Designing a minibinder against a Spirochaetaceae thioredoxin

The target is a thiol reductase thioredoxin from Spirochaetaceae.

Target sequence: MISLKNLEEAERLISENPMALLYLSRPDCGVCTAIRPKVEGLLKEYPRIRAGYVDLDQIPEAAGRFSVYTIPAILVYAEGKETVREARYISLDDLETRIARPYRFLFS

Starting binder sequence: PLRPLREIVKRGGPLSRAERDQVFRAVRAAARRDAAAEGRSSISEAIAYDYFRDFVDTFSPPQ

The predicted pose of the binder on its target:
């Protein structure tokens, strides 16, 4: 998971990759810190997904741009279109269910 | 491969009957491959339709 430096990098991740994931967080969020390694573990099973970490303390404008007002949040894009939005109470099983079929459509 | 079919759906207009049938056949084939990987020998038409719906929803332009 790459740490994104600004909003333009997040936009490029979305536009330049067939499938992209944004993980939106703050450093002082304990749940976000606990969930992140689980998200990275899931992504090992989906290596064609390009994942970026958005620190909302570093990139506060991302909250408005992506309409994210509760963290942790996960947004998944396929061909530039948002296809998954999960926030606050993220289930890794539900996330995998939602990404698996789009992933196979793109990369199988 | 599904790439040419994704481009048809990404266009965003109504699918012609021929285009719909082409997409449906391809996603049904994908559903059959997924079922075979899970040890199943066939799929229902309901599952094939679910795949078609998901494909269209994934690649259609935003509202």
């Amino acid at each position: 998971m790459i740490s994104l430096k600004n909003l333009e990098e997040a936009e490029r991740l979305i536009s330049e990759n067939p499938m992209a994931l944004l993980y939106l967080s703050r450093p002082d969020c304990g749940v976000c810190t606990a969930i992140r390694p689980k998200v990275e573990g899931l992504l090992k099973e989906y290596p064609r997904i390009r994942a970026g970490y958005v620190d909302l303390d570093q990139i506060p404008e991302a909250a408005g741009r992506f309409s994210v007002y509760t963290i942790p949040a996960i947004l998944v894009y396929a061909e530039g279109k948002e296809t998954v939005r999960e926030a606050r109470y993220i289930s890794l099983d539900d996330l995998e269910t939602r990404i698996a079929r789009p992933y196979r459509f793109l990369f199988s | 491969p599904l790439r040419p079919l994704r481009e048809i759906v990404k266009r965003g207009g109504p699918l012609s009957r021929a285009e719909r049938d082409q997409v449906f056949r391809a996603v049904r084939a994908a559903a059959r491959r997924d079922a075979a990987a899970e040890g199943r020998s066939s799929i229902s038409e309901a599952i094939a339709y679910d795949y078609f719906r998901d494909f269209v929803d994934t690649f259609s332009p935003p509202q």

All structures and changes in binding described here come from prediction, not measurement.

The first round makes the binder substitution Y51S, which is predicted to diminish binding sharply. Y51, on helix 3, lies against the target's R101 and F105, and with serine there the model cannot place the binder reliably. A small hydroxyl side chain probably leaves bare the surface that the ring covers.

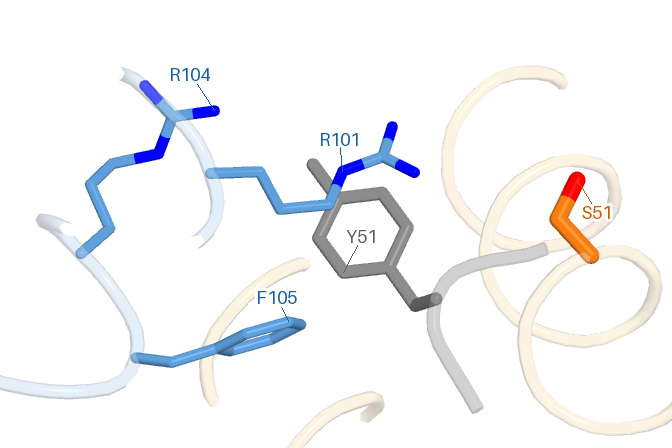
Y51S overlaid on the earlier pose near target R101, R104 and F105, with the old side chain gray, the new one orange and target residues blue. Only one of the repeated predictions is pictured each time, with dashes for its possible hydrogen bonds; some don't hold up in repeat predictions, and the text doesn't count them.

Next comes D34E, computed to be strongly unfavorable. D34, on helix 2, rests against the target's R104 and forms a salt bridge with it. Glutamate keeps the charge and adds only a methylene, yet no dependable complex emerges, which the contacts do not explain.

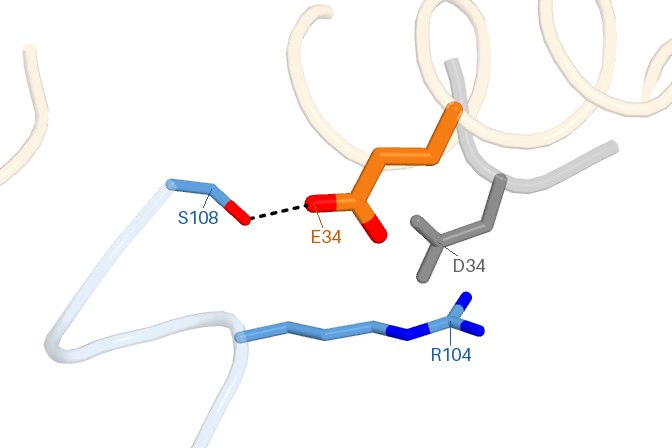
D34E with target R104 and S108.

With K10E, the binder is far less likely to bind, by the model. K10, on helix 1, makes a salt bridge to the target's E79, which already has the binder's E7 nearby. Reversing the charge presumably trades attraction for more repulsion, and the binder's position becomes uncertain.

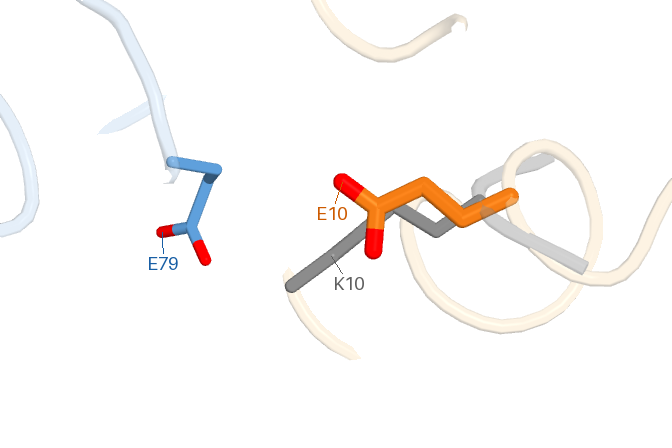
K10E overlaid on the earlier pose beside target E79.

Y51M is computed to be very unfavorable. Methionine is hydrophobic and much larger than serine, but it too gives no trustworthy pose. The target's R101 and F105 may need the broad, flat face of a ring.

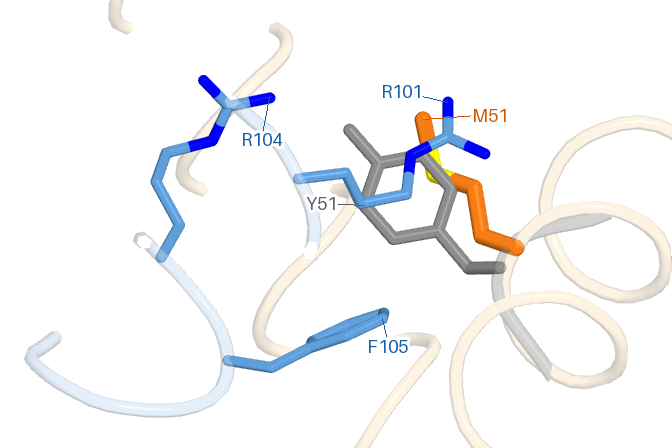
Y51M overlaid on the earlier pose near target R101, R104 and F105.

The next round, K10H, is predicted to diminish binding greatly. Histidine is shorter than lysine and mostly neutral, a poor replacement in the salt bridge to target E79, and the docking is again unresolved. Taken with K10E, this suggests that the positive charge itself is useful.

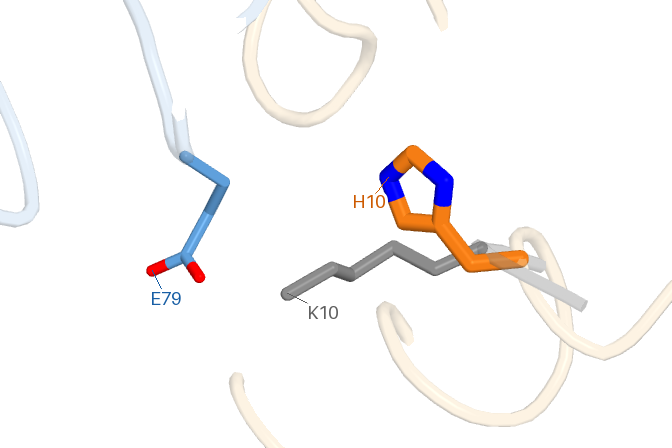
K10H overlaid on the earlier pose beside target E79.

P61D leaves the binder much less likely to bind, by the model. P61 sits in the loop after helix 3 and only grazes the target's K81, so its contacts hardly account for the loss of a reliable pose. Proline may stiffen the stretch where binder D57 and S60 make backbone hydrogen bonds to K81.

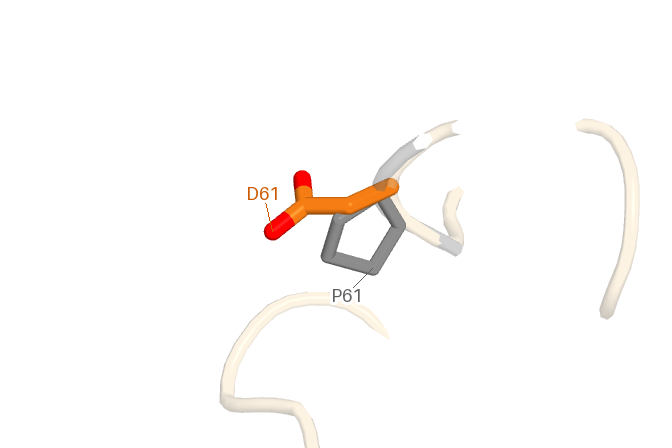
P61D, with no target residue close enough to be drawn.

F55M is computed to be highly unfavorable. F55, on helix 3, meets the target's F105, and the methionine variant finds no convincing placement. A flexible chain probably cannot reproduce the fit between two aromatic rings.

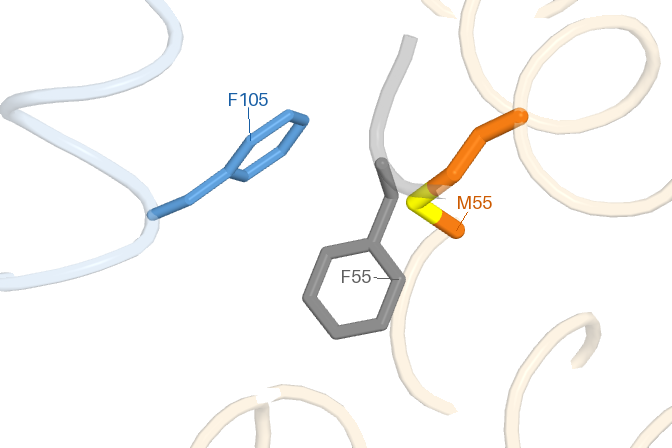
F55M overlaid on the earlier pose beside target F105.

A30F is predicted to boost binding. A30, on helix 2, has no consistent contact with the target, whereas phenylalanine reaches its R104, F105 and S108. The ring seems to fill unused space, covering more of F105 and lying along the arginine. A30F enters the working design.

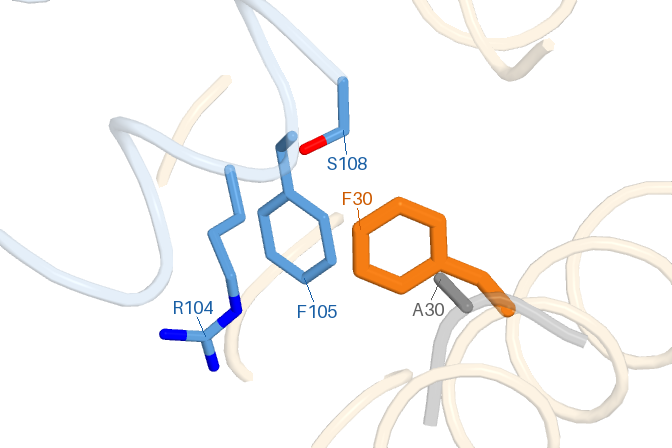
A30F with target R104, F105 and S108.

On this background, Y51Q is computed to be strongly unfavorable. Glutamine offers length and hydrogen bonding but no ring to lay against the target's R101 and F105, and the complex becomes uncertain. Small, hydrophobic and polar replacements have now fared alike, pointing to the aromatic ring as the likely requirement.

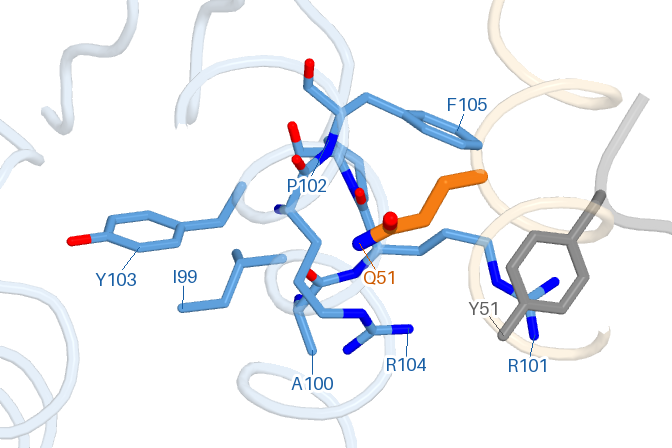
Y51Q overlaid on the earlier pose alongside target residues I99 through F105.

S60G leaves predicted binding essentially unchanged. Glycine keeps this loop position's backbone hydrogen bond to the target's K81, so the serine side chain appears dispensable. Elsewhere, binder T58 picks up contact with target P102, while binder E7 comes close to the like-charged E79. The working design retains serine.

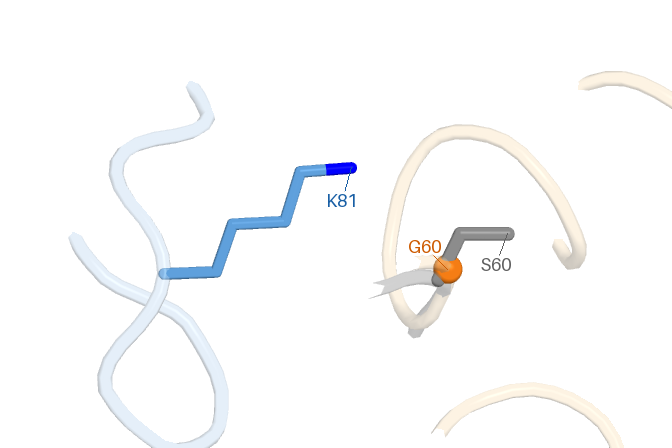
S60G with target K81.

D34E is now made with F30 present, and it is computed to be favorable. In the working design, D34 has only its salt bridge to the target's R104; glutamate keeps that pairing and also lies against the arginine. Binder D50 gains a salt bridge to target R101, although E7 moves near E79. The same substitution is strongly unfavorable with A30, so F30, which also touches R104, may position the arginine to suit the longer acid. D34E is carried forward.

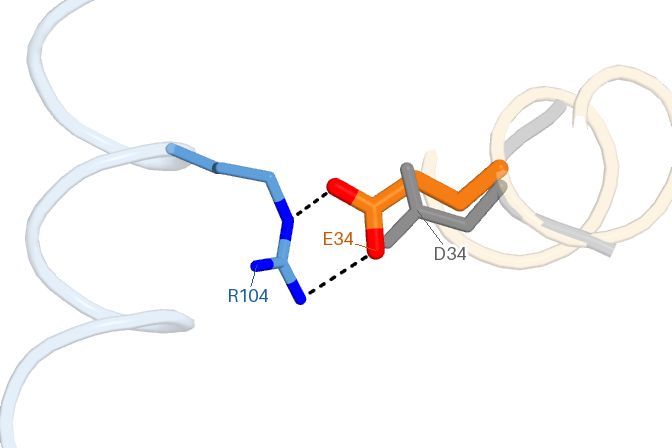
D34E with target R104.

F55R is predicted to diminish binding severely. It swaps the ring that meets the target's F105 for a long, charged side chain, and the model no longer settles on a pose. Burying a charge against this nonpolar surface is probably costly.

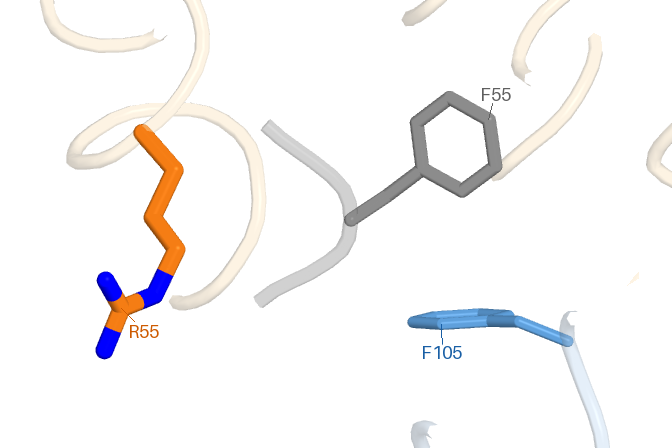
F55R overlaid on the earlier pose beside target F105.

With F59W, the binder is far less likely to bind, by the model. F59, on helix 3, nestles among the target's E79, F105 and L106. Tryptophan is also aromatic, but gives no reliable complex, suggesting that this site has little room for the larger indole.

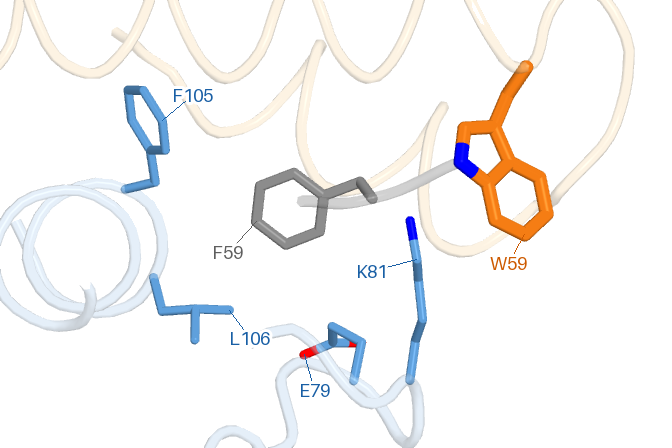
F59W overlaid on the earlier pose near target E79, K81, F105 and L106.

F55Y is computed to be unfavorable, though less drastically than F55M or F55R. Tyrosine keeps the contact with the target's F105, and binder E7 even moves away from target E79, so the contacts do not explain the decline. The added hydroxyl may be awkward to bury.

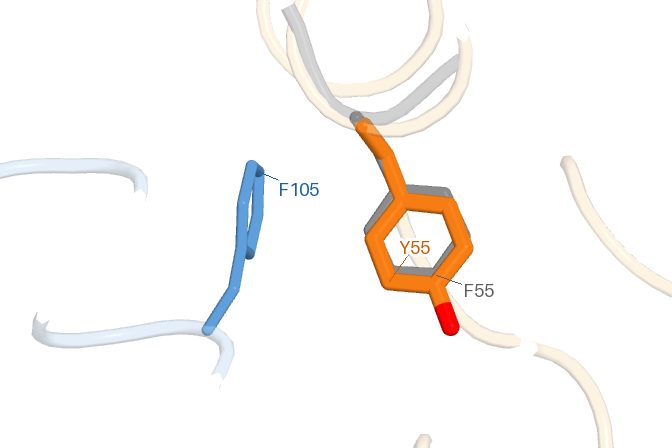
F55Y with target F105.

F55I is predicted to diminish binding steeply. Isoleucine is nonpolar but branched and shorter than the ring that touches target F105, and the binder's placement becomes doubtful. Only aromatic residues at this position have preserved a credible pose, so shape seems to matter as well as hydrophobicity.

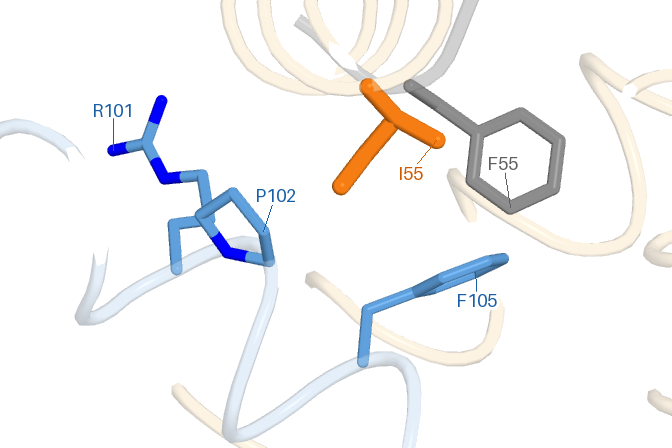
F55I with target R101, P102 and F105.

R6I makes the binder much more likely to bind, by the model. In the working design, R6 on helix 1 leans on the target's L106. Isoleucine instead sits against target E79, and binder R3 gains a salt bridge to that glutamate. The compact side chain may let helix 1 settle so that R3 can reach its partner, though the contributions of packing and charge cannot be separated. R6I joins the working design.

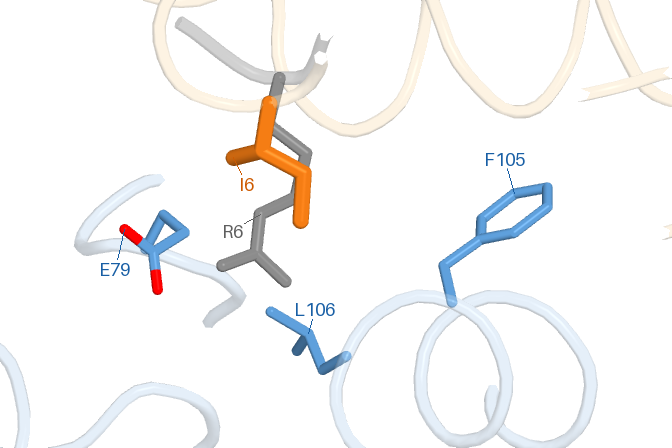
R6I with target E79, F105 and L106.

The best design overall combines R6I, A30F and D34E. It has a confidently modelled interface and is predicted to bind far better than the starting binder.

Final binder sequence: PLRPLIEIVKRGGPLSRAERDQVFRAVRAFARREAAAEGRSSISEAIAYDYFRDFVDTFSPPQ

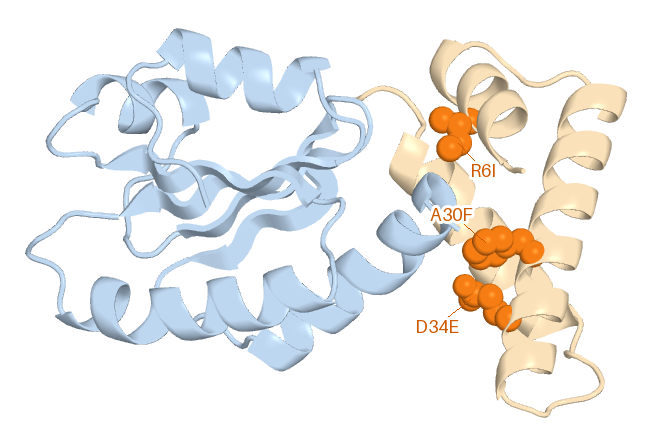
The final complex, with the target pale blue, the binder pale orange and side chains that differ from the start as orange spheres.

For this target, the predictions favor an aromatic cluster around its helical residue F105, built from binder F30, Y51, F55 and F59, with L2 alongside. Position 30 benefits from a ring, position 51 appears to need one, and positions 55 and 59 do best with phenylalanine among the residues tried. Nonaromatic replacements at 51 and 55, a hydroxyl at 55 and extra bulk at 59 are all disfavored.

Around that cluster, the predictions favor complementary charges. The target's R101 pairs with binder D50 and D54, and its R104 with an acid at 34, where glutamate is preferred only once F30 is present. Target E79 is best served by R3 and K10, with nonpolar I6 against it; removing or reversing the charge at 10 is to be avoided. Target K81 is held through backbone hydrogen bonds from binder positions 57 and 60. Position 60 tolerates glycine, but the neighboring P61 is better kept than changed to aspartate, despite how little of the target it touches.